# Mutating a minibinder against a bacterial HNH domain-containing protein

The target, an HNH domain-containing protein from bacteria, has the sequence: MIKLSRPQCPNQEALRTNYKHPDNKAVLILASHDKCMYCESKVSHTYYGDIEHIKPKSKFPGLEFDWGNLGYVCARCNGYKSDKYDEANPILNPYDEDPETHIVVLGAFFAHKDNSTKGKITIEEQSGVHLNRPALIERRQDRINLLKKVIGACAKLEDSAKEAVLESIKPEAEEDKEYSLCVKALLKTEGID

The starting design is an 85-residue minibinder: DDDDDDDDDDDDDDEYYIKDQVKLLKRIFVVLFKVANGNSKKIEEALKFALELIDLFGLKPPLLSRKDVIEFFFSFFLKLKKKKK

In silico complex, binder last:
């Protein structure tokens, strides 16, 4: 989960009757960098994604067509989230606040920061989107291991070549990359940032 | 979206990871090719390093076609012959 910026709604007229209108959907997909807004999985890894309500329609029917209540979510995160939403202890909305103020990355594992009820709620299966589900941990670990193989292999290169390889992997921590938060943490640990 | 879930999930994931890994390999080779600056020994070392990463990534022929590997690295070899640095 990384901080997102909410785009301007390109078709407000269509929004009033179809919260999944293709013009508006395309912009939300782009705003989440073609990733699930919660787990950072690209669509091809997760039974597809769709536009979902951040505050569920069943509990907040007045927000069904509210642009600020929409995001691109994979089927797995949506399934775990379901209609669970507690206004006193909400799931993180990465459009509203930086997830790194609530969540710590420990390799492929997500933990909540000390005193972050919202971080804990978001990560957990029972209350949130289950960010430590086995399939996600495996995918994050595979990404980490791939980059560790590059880092390990370049140790035998001459200094200029080694530096060029290490510089060339920095883009893997950018917001348009899958599991970019875990990669950012890896690069920091390796002293490559 | 629902029609594709049962048939293609594992295959789509594997294809995505292979394409993503190949993109990374190509980027690494390009930067090493630039550092080599037309030096033939350094270009051969860059090719050797890229082949080592293919092996470390597990991109064996069943997961990555030998033709794709040959065409990728052969295109850089052809560029080297044309530049003659």

The site is mostly helical. Target residues L146, V150, A153, A161, A164 and V165 form a nonpolar surface, bordered by the charged R139, R143, K149, K156 and E172. Target loops contribute K42, H45, L157 and E178. The binder lays two helices across this site, the first carrying Y16, I28 and L32, the second F49, L53 and F57.

All structures and outcomes here come from computational prediction, and none has been measured experimentally. Each variant is compared with the working design, the best so far, which at first is the starting design.

## D13R/L53V

Binder D13, on the first helix, forms a salt bridge with target R139, while L53, on the second, rests against target V150. With both mutated, predicted affinity decreases.

R13 finds a salt bridge with target E178 and touches T46, but also lies against the like-charged R139. The shorter V53 only grazes V150. Either charge repulsion or looser packing could be responsible, and the starting design is kept.

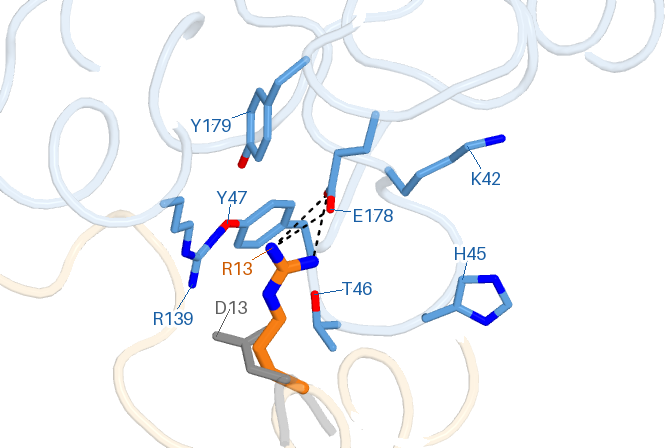
D13R near target T46, R139 and E178, with the old side chain in gray, the new one in orange and target residues in blue. In every panel, a dashed line is a polar contact in that particular model; some don't hold up in repeat predictions, and the text doesn't count them.

## L53V/L56F

Here L53 and its contact with target V150 are tested alongside binder L56, which lies against target K149 and shares a backbone hydrogen bond with it. The variant is expected to be a weaker binder.

V53 still reaches V150, and F56 touches target N145 and K149, but the hydrogen bond is gone. Binder F57 also loses V150, although a few contacts appear along the first helix. The altered side chains may seat the second helix less well. Neither mutation is kept.

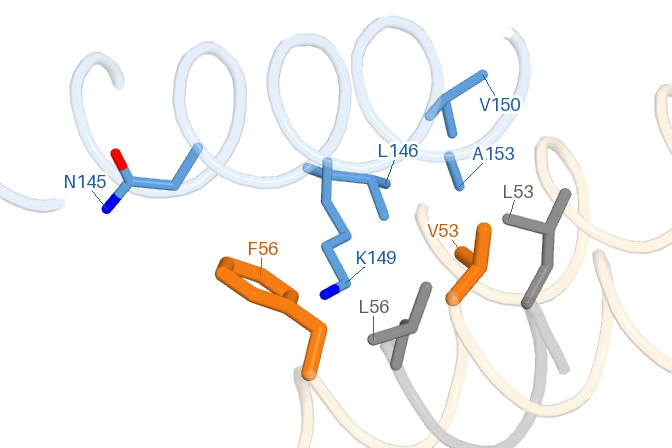
L53V and L56F beside target N145, K149 and V150.

## D13R/Q21H

The mutation of binder D13, the partner of target R139, is now paired with one at Q21, which touches target L146 from the first helix. This variant ranks higher and becomes the working design.

R13 leans on target H45 and remains near the positive R139, while H21 keeps the L146 contact. A flat histidine ring may cover leucine better than a flexible glutamine does, though neither mutation can be credited alone. The salt bridge to R139 appears dispensable.

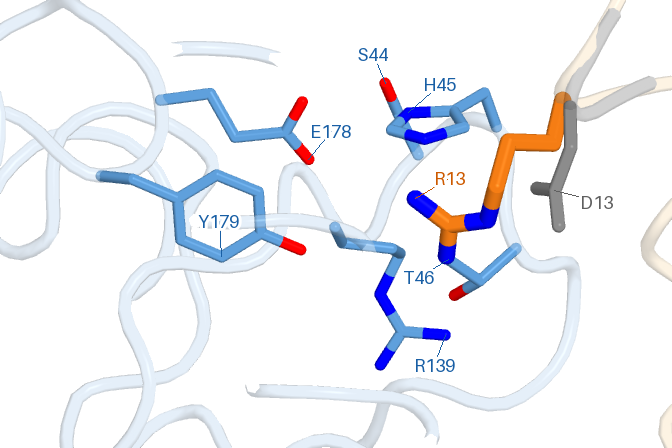
D13R near target H45, R139 and E178.

## D9P/F49W

Binder D9 only brushes target T46. F49, on the second helix, nestles among target A153, C154, L157 and V165. Predicted affinity is essentially unchanged by the pair.

P9 makes no lasting contact. W49 keeps all the phenylalanine's partners and adds a hydrogen bond to the backbone of A153. The patch seems to accommodate a larger aromatic ring, but without a net gain the working design stays as it is.

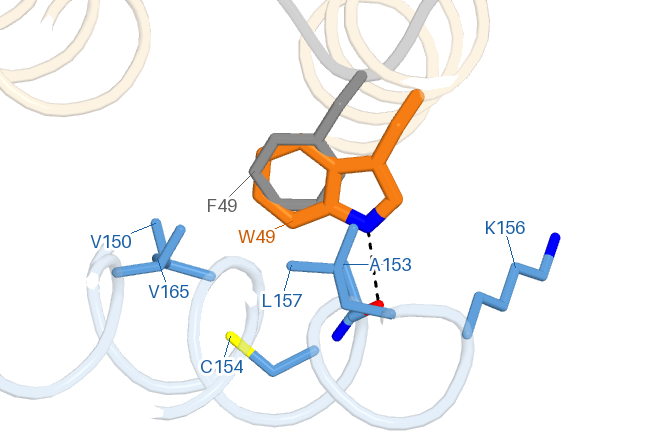
F49W among target A153, C154, L157 and V165.

## D8N/E52W

Binder D8 has no persistent partner on the target, whereas E52, on the second helix, forms a salt bridge with target K156. Together these mutations are expected to hurt.

N8 likewise makes no lasting contact. W52 lies against target A153 and K156 but cannot pair with the lysine's charge. Losing that salt bridge is the likelier cause, and the variant is set aside.

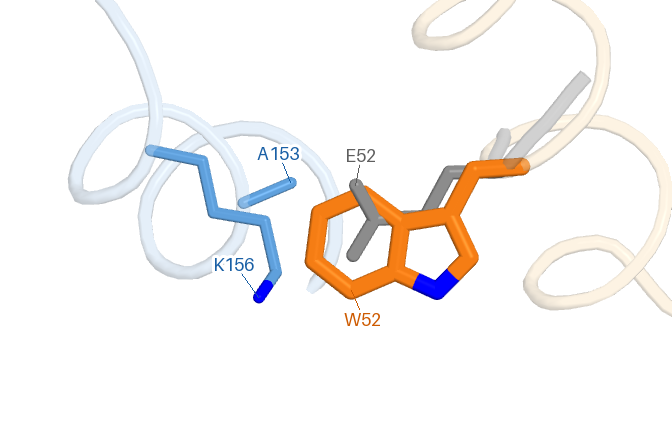
E52W beside target A153 and K156.

## D8P/Y16E

Binder D8, still free of the target, is changed together with Y16, whose ring in the working design lies against the target loop residues K42 and H45. Predicted affinity decreases sharply.

P8 stays clear of the target, and E16 retains only H45. Glutamate offers much less flat surface than tyrosine and adds charge to an already acidic stretch of the binder. Proline may also disturb the helix. Both mutations are dropped.

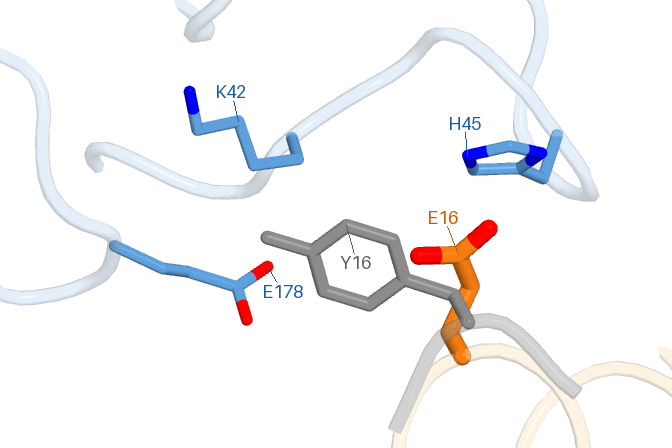
Y16E near target K42, H45 and E178.

## R27Y/F49G

Binder R27, on the first helix, forms a hydrogen bond with the backbone of target S168 and a salt bridge with E172. F49 covers the target patch of A153, C154, L157 and V165. The variant ranks far lower and is discarded.

No reliable binding arrangement emerges, so new contacts cannot be described. Tyrosine lacks arginine's charge, while glycine removes the ring and tends to destabilize helices. Each binder helix probably loses an anchor, though their separate importance is unknown.

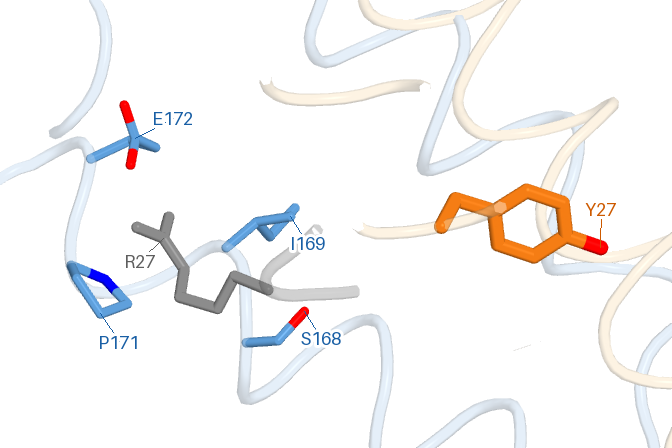
R27Y near target S168, P171 and E172, with the variant superimposed on the earlier design's pose.

## R13Q/Y16Q

Binder R13 touches target H45 and sits near R139, and Y16 spans K42 and H45. With glutamine at both positions, the design is expected to be a much weaker binder.

Q13 only skims R139, and Q16 keeps K42 alone, so neither holds H45. Binder D20 also loses its salt bridge with target R143. This end of the helix seems to need a firmer hold on the loop, and the working design is retained.

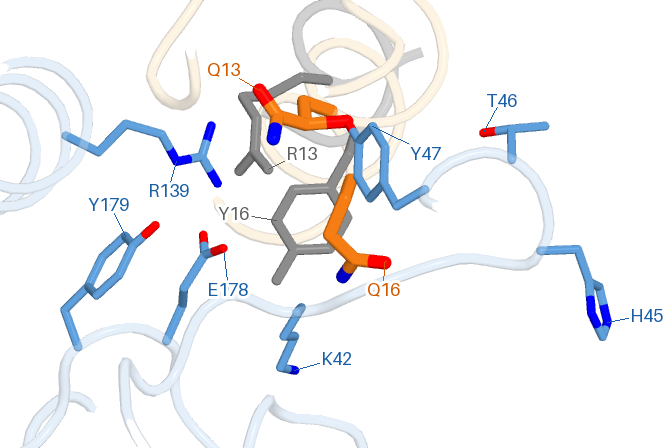
R13Q and Y16Q near target K42, H45 and R139.

## P62K/S65D

Binder P62 and S65 lie in the loop after the second helix, and neither keeps contact with the target. Predicted affinity increases, and both mutations enter the working design.

K62 and D65 also stay away from the target, so contacts do not explain the gain. An indirect effect on the binder's own loop is possible.

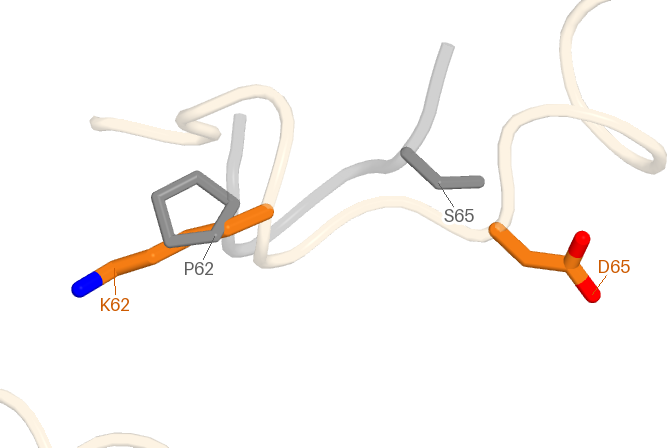
P62K and S65D, with no target residue close enough to be drawn.

## D9E/K60P

Neither binder D9, early in the first helix, nor the loop residue K60 has a stable target partner. This variant ranks about level with the working design and is not adopted.

The longer E9 brushes the target from H45 to Y48, P60 remains out of contact, and binder L53 loses V150. Both positions appear tolerant, although opposing effects could cancel.

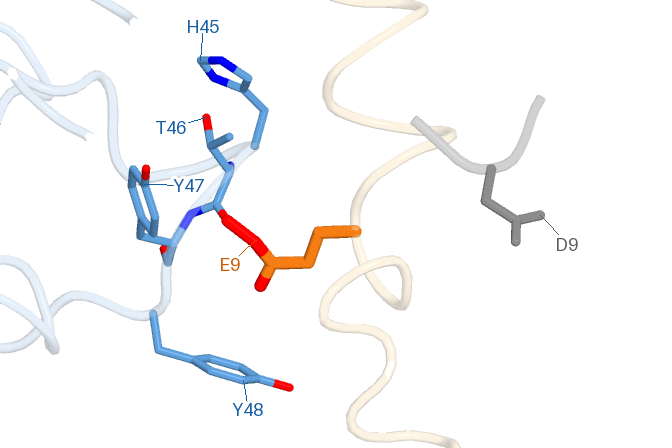
D9E near target H45, T46, Y47 and Y48, with the old binder superimposed on the new pose.

## D12R/F57A

Binder D12 makes no sustained target contact, while F57, on the second helix, covers target L146 and V150. The mutations are expected to hurt considerably.

R12 reaches target T46, but A57 only grazes L146 and K149. Binder R13 gains a salt bridge with target E178 as Y17 loses its hydrogen bond to that residue. Stripping a large ring from the nonpolar surface is the most plausible cause, and the variant is dropped.

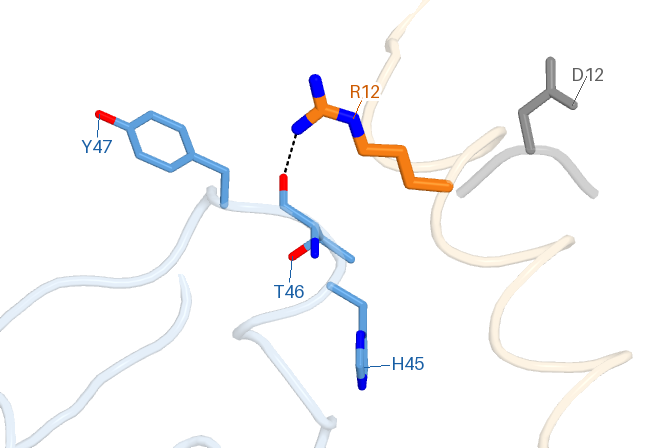
D12R near target H45, T46 and Y47, with the old binder superimposed on the new pose.

## H21Q/L56F

Binder H21, which touches target L146, reverts to glutamine, and L56, with its contact and backbone hydrogen bond to target K149, becomes phenylalanine. The variant ranks lower and is not kept.

Q21 still touches L146, but binder L24 no longer does. F56 again meets N145 and K149 without the hydrogen bond. Both variants containing L56F lose ground, suggesting that leucine fits better, though the reversion may contribute.

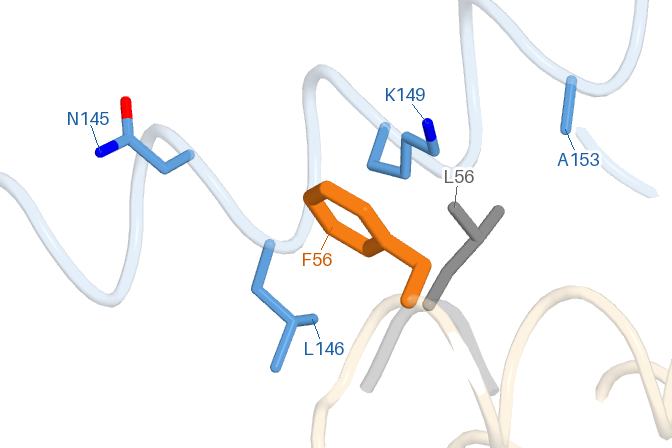
L56F beside target N145, L146 and K149.

## D9E/Y16H

Binder D9 has no steady partner, and Y16 rests against target K42 and H45. The resulting design is expected to be a weaker binder.

E9 touches target T46. H16 gives up both loop contacts and forms a hydrogen bond with target E178, which binder Y17 loses. Because D9E appeared harmless alongside K60P, Y16H is the likelier cause: it seems merely to take over a neighbor's bond while leaving the loop uncovered. The working design stands.

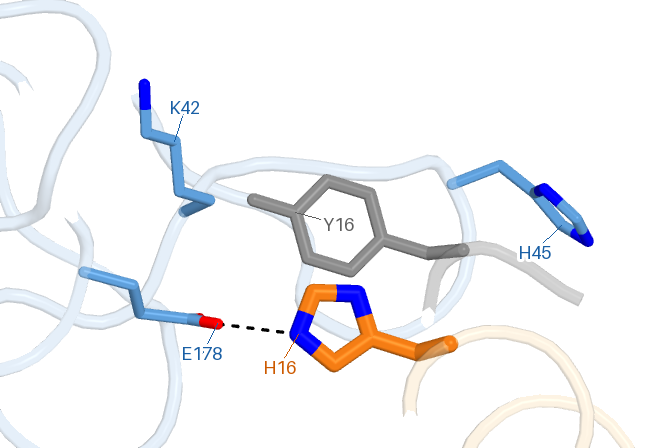
Y16H near target K42, H45 and E178.

## Y16H/I28L

The same mutation of binder Y16, the partner of target K42 and H45, is combined with one at I28, which sits against target V150 and V165. Predicted affinity decreases steeply.

H16 again takes E178 from Y17. L28 keeps both valines, but the binder shifts on the target. The drop exceeds that with D9E/Y16H, hinting that isoleucine's branching near the backbone helps position the helix. Neither mutation is carried forward.

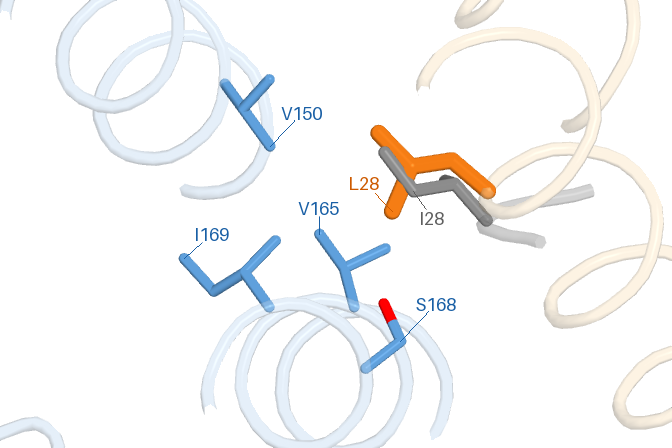
I28L beside target V150 and V165.

## Y17F/L32D

On the binder's first helix, Y17 touches and hydrogen-bonds with target E178, and L32 lies against target A161 and V165. This pair is expected to hurt.

F17, lacking the hydroxyl, has no lasting target contact, and D32 only grazes A161. The lost hydrogen bond and a charge facing a nonpolar surface could both contribute. A new salt bridge from binder R13 to E178 apparently does not compensate, and the variant is set aside.

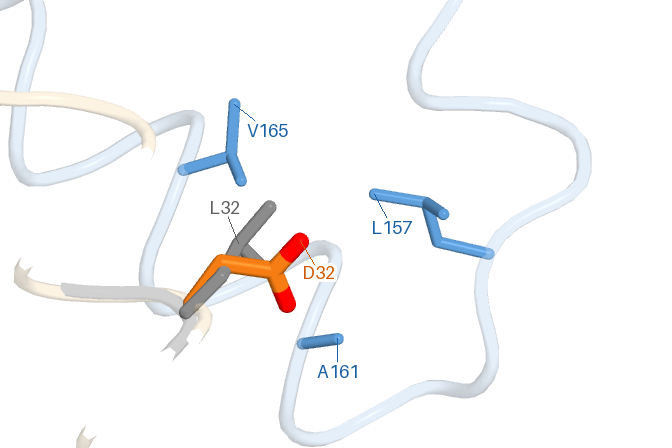
L32D near target L157, A161 and V165.

## The final design and what the target favors

The best design carries D13R/Q21H/P62K/S65D. It ranks higher than the starting design, and its interface is predicted with confidence.

Its sequence is: DDDDDDDDDDDDRDEYYIKDHVKLLKRIFVVLFKVANGNSKKIEEALKFALELIDLFGLKPKLLDRKDVIEFFFSFFLKLKKKKK

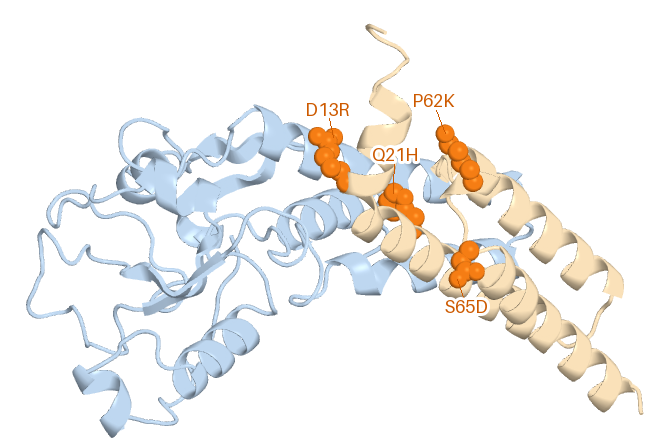
The whole final complex, with the target in pale blue, the binder in pale orange and side chains that differ from the start as orange spheres.

Since mutations come in pairs, preferences at single positions are inferences. The predictions favor a nonpolar center, with binder I28, L32, L53 and F57 covering target L146, V150, A161 and V165. Binder position 49 suits a large aromatic, either phenylalanine or tryptophan, and position 56 suits leucine. Shrinking these side chains or adding charge among them is best avoided.

At the rim, the predictions favor tyrosine at binder position 16 against target K42 and H45, since every variant replacing it ranks lower. They also favor keeping the binder's polar pairings: Y17 with target E178, D20 with R143, R27 with S168 and E172, and E52 with K156. Binder R13 with H21, and K62 with D65, are favored as pairs, for less certain reasons. New contacts at the edge are not expected to make up for losing the central packing or these polar anchors.